Researcher: The target is a carrier domain-containing protein from Actinomycetes, or possibly one domain of it, and the binder is a 94-residue minibinder.

Target sequence: MATNWDDTYEKLVRAALTDYPPTAPLRADVPLPAHGLDSLGMVGLSARLEDAYGIEFPEGALVPASFATAGDLWRVVSGCLADR

Starting binder sequence: MSPEEELKAYLKLMVKDLIRNNEGISFVFIRVRPELEAVGRRMIKEKPDELRQALIEAADEELYDVIPSSIILRVSDKGRVYIAANVELQPGAQ

Predicted starting complex, target first:
Amino acid sequence: MATNWDDTYEKLVRAALTDYPPTAPLRADVPLPAHGLDSLGMVGLSARLEDAYGIEFPEGALVPASFATAGDLWRVVSGCLADR
Amino acid sequence: MSPEEELKAYLKLMVKDLIRNNEGISFVFIRVRPELEAVGRRMIKEKPDELRQALIEAADEELYDVIPSSIILRVSDKGRVYIAANVELQPGAQ
């Protein structure tokens, strides 16, 4: 169950996943690379998240661990939101 | 140092730092800091191979190969500069 984020985050993440069923819930533990998020997708998703939320990811935040699951990436995004 | 050399030096430092701090890393992803965005946009347009070479050289110094076809040089709609590539440890490295 995705309880920590809004519809904007969910839509953007789902759009970046090429192998995830639209009917399956996007839970925080869903592994993003296993569902089609590759390097190109990570770059695109990051740019869209920064634009949608008006945030800037810090230099060390964009590491593979940050994209490991939907929850991991939300932690980065929500951390940036708290700091603005 | 010229702005172009400053950007290449910055990219090399970021690649090496990512590799050194993330054992077994398969992917480097850098959002270029704001004061280097203008030169980044110019170099992506005019000298993209110099940026690709900087990534390749920095990874090689850490015993990693950049997969050349994976290199992403992107300018977002708001002018932000993103640089990324897949990397892999060279055969026989620790």

What does the site look like?

Modeller: It runs from Ser39 to Phe67 of the target, across helices and loops. Met42, Val43, Leu62, Val63, Pro64 and Phe67 offer a nonpolar surface, while Glu50, Asp51, Glu56 and Glu59 carry negative charge. The binder meets them with its strands, loops and first helix. All structures and effects here come from computational predictions of the interface, not from measurements.

Researcher: Each mutant is compared with the template, the best design so far. What does Phe27His do to the starting binder?

Modeller: It is predicted to bind worse. Phe27, on the binder's first strand, rests against the target's Ser39 and Met42. The mutant cannot be placed reliably, so its contacts are unknown, but a smaller, more polar ring is plausibly a poorer partner for methionine.

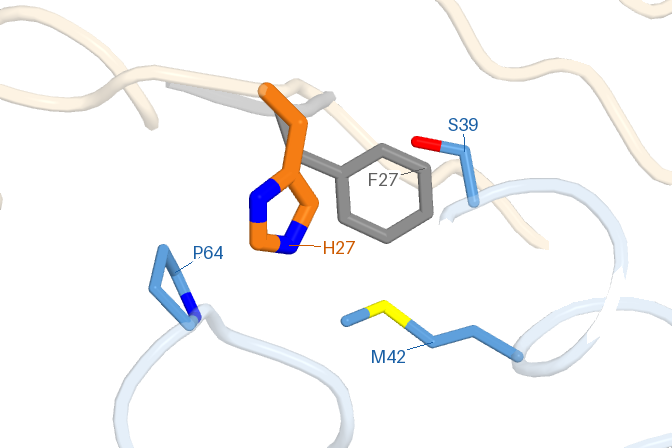
Phe27His beside target Ser39, Met42 and Pro64, with the old side chain in gray, the new one in orange and target residues in blue. Each close-up shows one of several predicted models, with close polar atoms joined by dashes; the description keeps to bonds found in a majority of the models.

Researcher: What about Arg80Lys, on the fourth strand?

Modeller: It ranks about level, so the template keeps arginine. Arg80 forms a salt bridge with the target's Glu56, whereas lysine pairs with Glu50 and Asp51 and hydrogen bonds to the backbone of Ile55. Either positive side chain seems able to find partners in this acidic patch.

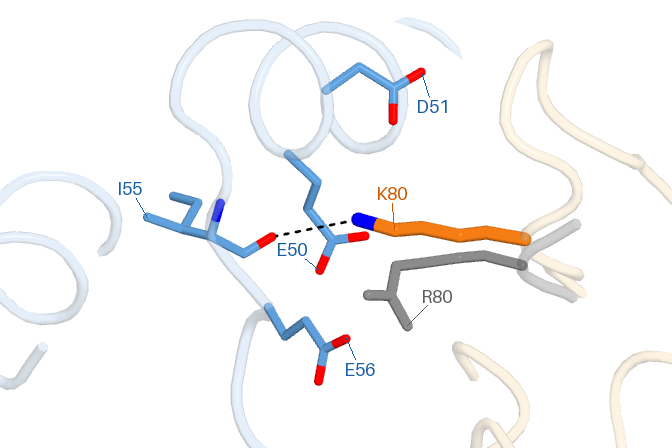
Arg80Lys with target Glu50, Asp51, Ile55 and Glu56.

Researcher: And Arg80Asp at the same position?

Modeller: The calculation disfavors it. Aspartate cannot replace arginine's salt bridge to target Glu56, and no dependable binding geometry emerges. Repulsion between the new negative charge and the target's carboxylates is a reasonable inference.

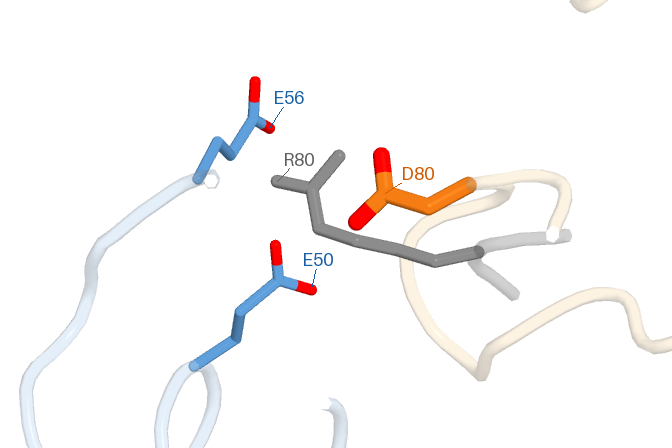
Arg80Asp with target Glu50 and Glu56.

Researcher: How does Met14Ala, in the first helix, fare?

Modeller: It ranks higher and becomes the template. Met14 only grazes the target's Glu59, and alanine has no lasting contact. Elsewhere, binder Phe27 trades target Ser39 for Pro64, binder Arg31 loses its hydrogen bond to the target's Phe57 backbone, and binder Arg80 stops leaning on Glu56. The binder may settle differently, but the contacts do not clearly explain the gain.

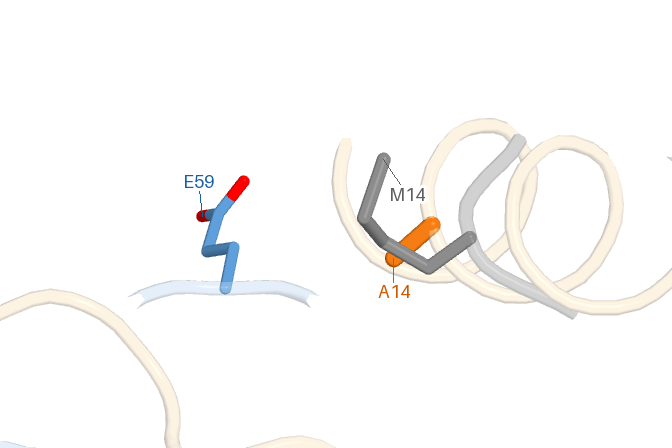
Met14Ala with target Glu59.

Researcher: With Ala14 in place, what happens with Phe27Ser/Arg74Met?

Modeller: That is a large predicted loss. In the template, Phe27 lies against the target's Met42, Val63, Pro64 and Phe67, and Arg74, on the third strand, meets Val43. The mutant's placement is uncertain. A small, polar serine probably leaves the nonpolar patch uncovered, though the two mutations cannot be judged separately.

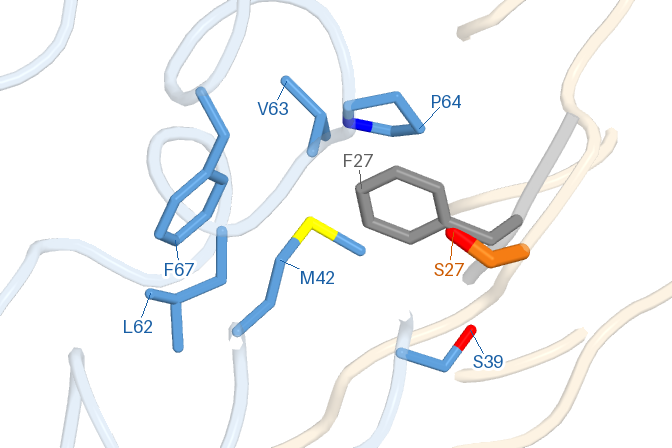
Phe27Ser with target Ser39, Met42, Leu62, Val63, Pro64 and Phe67.

Researcher: What does Asn22Met/Arg80Tyr give?

Modeller: It ranks far lower. The binder's loop residue Asn22 touches target Val63, and Arg80 in this template forms salt bridges with Glu50 and Asp51. Neutral tyrosine cannot make those charge pairs, which may matter, but the mutant has no trustworthy pose and the methionine could also contribute.

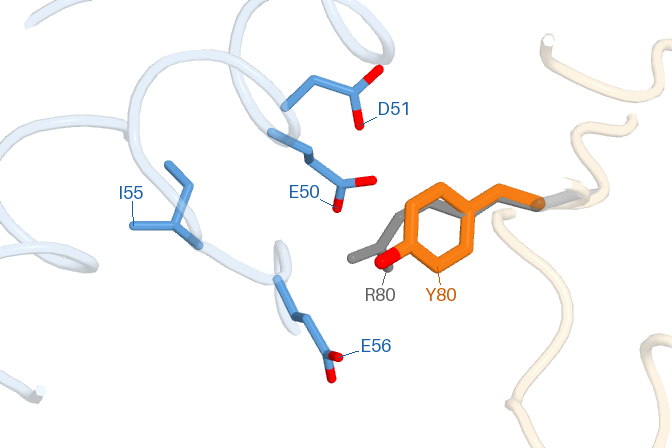
Arg80Tyr, laid onto the earlier design's pose, with target Glu50, Asp51, Ile55 and Glu56.

Researcher: And Ser76Thr/Asn86Asp, on the third and fourth strands?

Modeller: Predicted binding is essentially unchanged, and neither mutation is kept. Threonine, like serine, only brushes the target's Ala47. Aspartate hydrogen bonds to target Ser39 as asparagine does, so both replacements appear to do the same jobs as before.

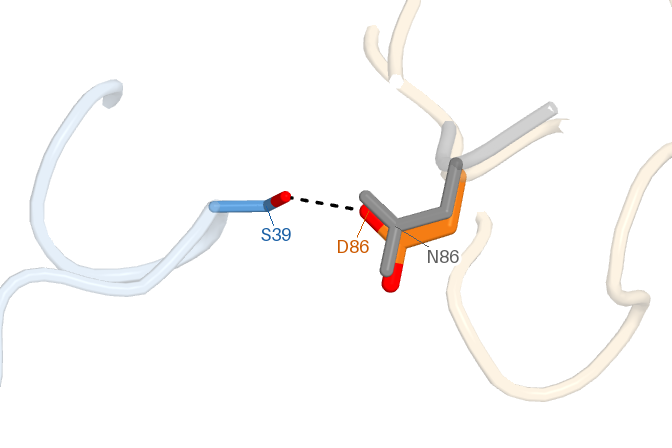
Asn86Asp with target Ser39.

Researcher: Back on the first strand, what about Phe29Leu?

Modeller: It is predicted to stabilize the complex, and it joins Ala14 in the template. Leucine keeps the ring's contacts with the target's Met42, Val43, Leu62 and Phe67, giving up only Ser46. Binder Arg31 also regains its hydrogen bond to the Phe57 backbone. A smaller nonpolar side chain may let the strand sit more comfortably while covering the same hydrophobic residues.

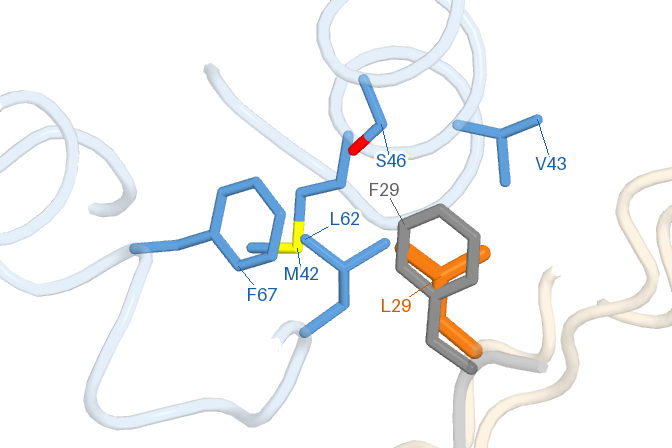
Phe29Leu with target Met42, Val43, Ser46, Leu62 and Phe67.

Researcher: How does Leu18Glu/Ile25Met compare with that template?

Modeller: It is predicted to bind far worse. Leu18, in the first helix, skims the target's Gly60 and Val63, whereas glutamate presses against Val63. At loop position 25, methionine keeps isoleucine's contact with target Pro64. Binder Phe27 loses Val63 and Phe67, and Arg31 loses its bond to the target backbone. A charge against nonpolar surface may unsettle these neighbours, but neither mutation is isolated.

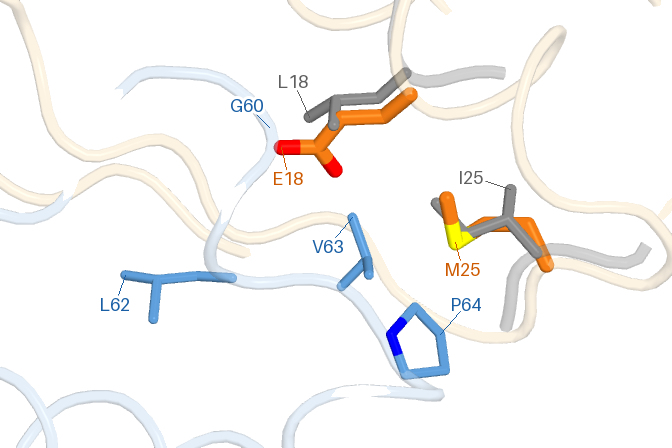
Leu18Glu/Ile25Met with target Gly60, Leu62, Val63 and Pro64.

Researcher: What is the effect of Arg31Ile?

Modeller: A predicted loss. From the first strand, Arg31 forms salt bridges with the target's Glu50 and Glu56 and hydrogen bonds to the Phe57 backbone. Isoleucine merely rests on Phe57. Binder Phe27 and Leu29 also shed some packing, and new contacts from Arg80 and Tyr82 apparently do not compensate. This acidic spot seems to suit a long, positive hydrogen bond donor.

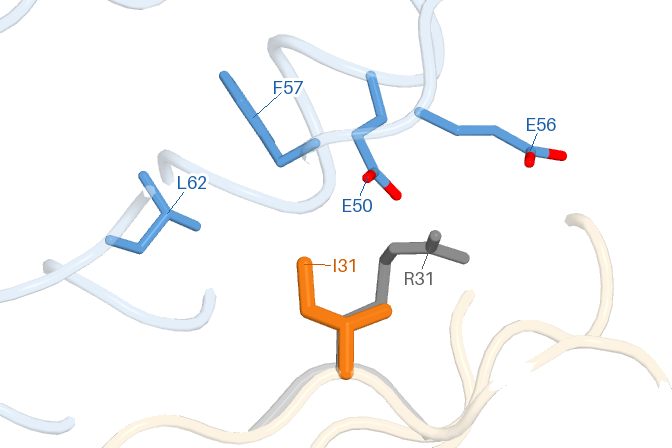
Arg31Ile with target Glu50, Glu56, Phe57 and Leu62.

Researcher: And the combination Phe27Val/Arg31Ile?

Modeller: This mutant is strongly disfavored. Valine touches the target's Ser39 in place of Met42, Val63, Pro64 and Phe67, while isoleucine meets Phe57 and Leu62 without arginine's salt bridges. The loss is greater than with Arg31Ile alone, suggesting that valine is too short to span the patch covered by the ring.

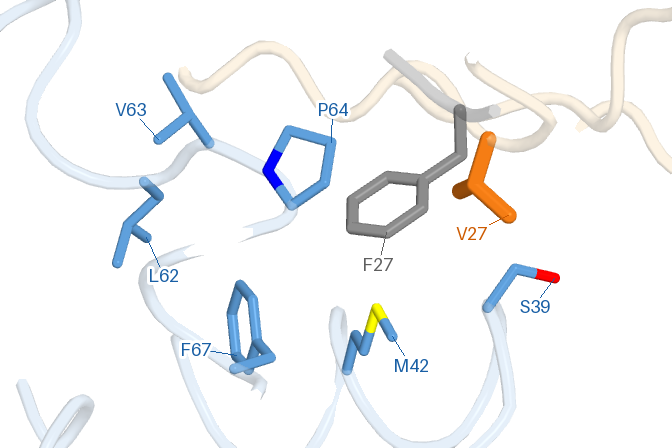
Phe27Val with target Ser39, Met42, Leu62, Val63, Pro64 and Phe67.

Researcher: What about the loop mutations Asn22Phe/Ile25Arg?

Modeller: They are predicted to destabilize the complex greatly. Position 22 goes from a glancing contact with target Val63 to lying against Pro64, while position 25 gives up Pro64 and finds no stable partner. Binder Arg31 loses its bond to the Phe57 backbone, and Tyr82 its packing against target Glu50. The new ring may be a poor substitute for Ile25 at the proline, though either mutation could be responsible.

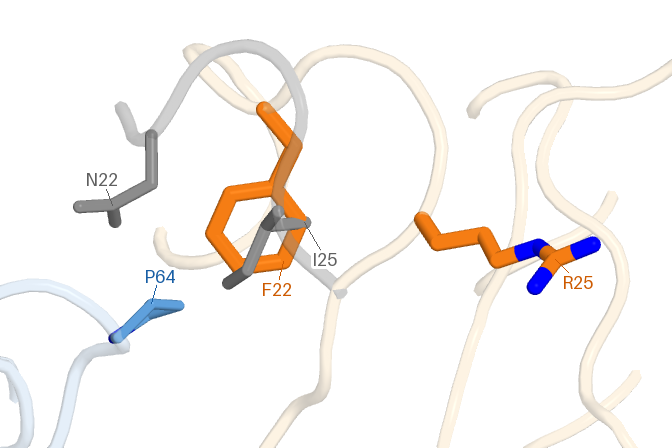
Asn22Phe/Ile25Arg with target Pro64, the old binder laid onto the new pose.

Researcher: How does Phe27Val/Arg31Lys come out?

Modeller: It ranks far below the template. Lysine retains the salt bridge to target Glu50 and the hydrogen bond to Phe57, but not the link to Glu56. Valine again reaches only Ser39, and binder Tyr10 loses its hydrogen bond to target Glu59. Keeping a positive charge at position 31 is apparently not enough when the ring at 27 is gone.

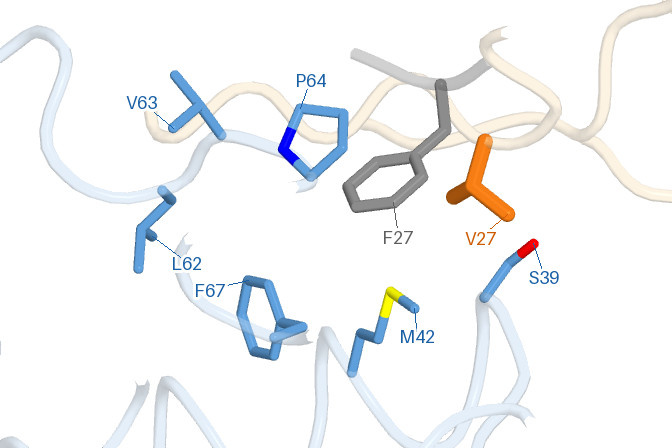
Phe27Val, from Phe27Val/Arg31Lys, with target Ser39, Met42, Leu62, Val63, Pro64 and Phe67.

Researcher: What happens with Leu13Arg/Ala84Phe?

Modeller: It is predicted to bind far better, and both mutations enter the template. Leu13, in the first helix, has no regular contact, but arginine forms a salt bridge with target Glu59. On the fourth strand, Ala84 scarcely reaches target Val43, whereas phenylalanine covers Ser39, Met42 and Val43. Binder Leu29 gives up Met42 and Val43, and Asn86 its hydrogen bond to Ser39. The added charge pair and broader packing plausibly outweigh those losses, but their shares are unknown.

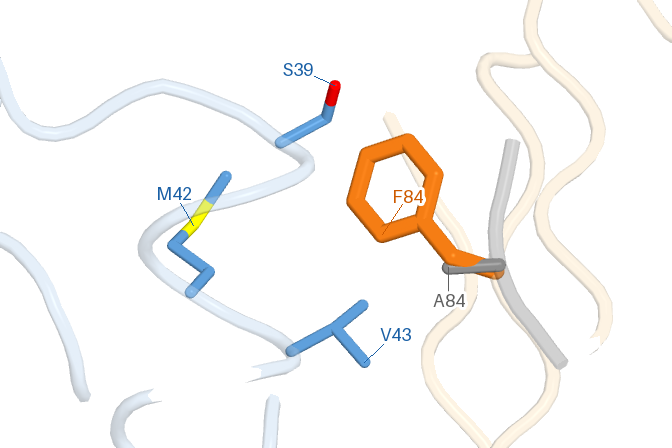
Ala84Phe with target Ser39, Met42 and Val43.

Researcher: On this template, what does Phe27Met do?

Modeller: It ranks lower. Methionine holds on to the target's Val63, Pro64 and Phe67 but misses Met42. Binder Phe84 also loses Met42, Asn22 loses Val63, and Tyr10 loses its hydrogen bond to Glu59. Being nonpolar seems insufficient here, and the ring's broad, rigid shape probably counts too.

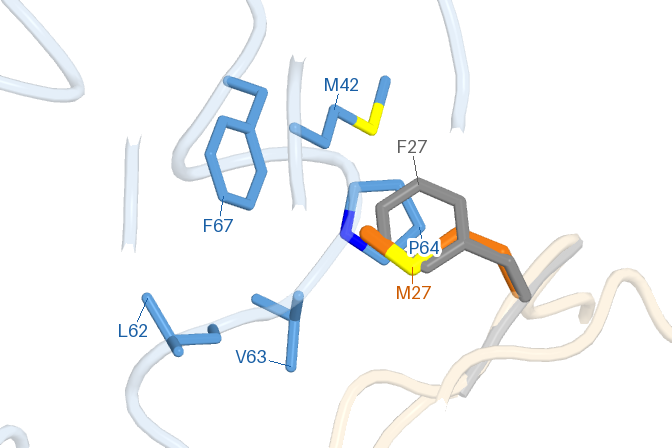
Phe27Met with target Met42, Leu62, Val63, Pro64 and Phe67.

Researcher: And Ser26Asn, in the adjoining loop?

Modeller: The calculation has no clear preference, so serine stays. Both side chains make only faint contact with target Pro64, which fits a peripheral position. Binder Tyr10 loses its hydrogen bond to Glu59 here too, at no evident cost.

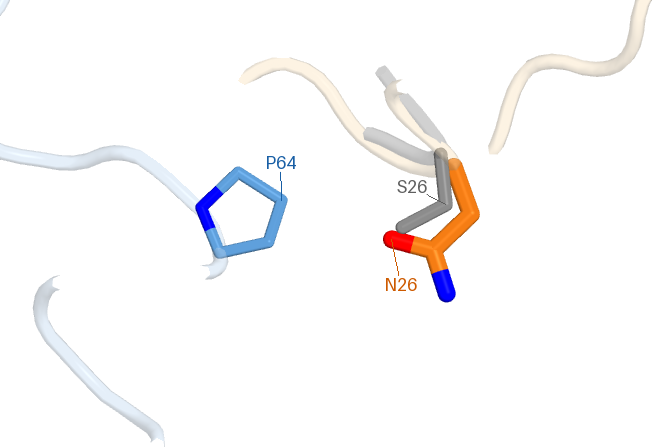
Ser26Asn with target Pro64.

Researcher: Which design ranks highest overall?

Modeller: The one carrying Leu13Arg/Met14Ala/Phe29Leu/Ala84Phe. It is predicted to bind far better than the starting binder, and its interface is modelled with confidence.

Its sequence is: MSPEEELKAYLKRAVKDLIRNNEGISFVLIRVRPELEAVGRRMIKEKPDELRQALIEAADEELYDVIPSSIILRVSDKGRVYIFANVELQPGAQ

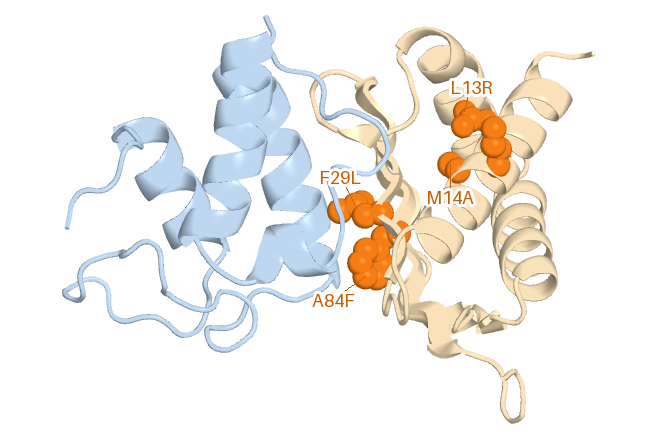
The whole final complex, with the target in pale blue, the binder in pale orange and the side chains that differ from the start as orange spheres.

Researcher: So what does this target want from a binder?

Modeller: The predictions favor a closely fitted nonpolar centre. Binder Phe27 spans the target's Met42, Val63, Pro64 and Phe67, and outranks both histidine and methionine. Leucine is preferred to phenylalanine at position 29, so more bulk is not always helpful. Binder Phe84, Ile72 and Tyr82 cover the target helix around Val43, and Ile25 meets Pro64.

Around that centre, they favor positive side chains facing the target's acids: Arg31 at Glu50 and Glu56, arginine or lysine at position 80 near Glu50 and Asp51, and Arg13 at Glu59, though Arg13 and Phe84 are only assessed together. Alanine is preferred to methionine at position 14, for unclear reasons.

The calculations argue against a smaller or polar residue at binder position 27, isoleucine in place of the charge at 31, and an acid at 80. On the weaker evidence of paired mutations, they also discourage charges at positions 18 and 25, beside the target's nonpolar Val63 and Pro64.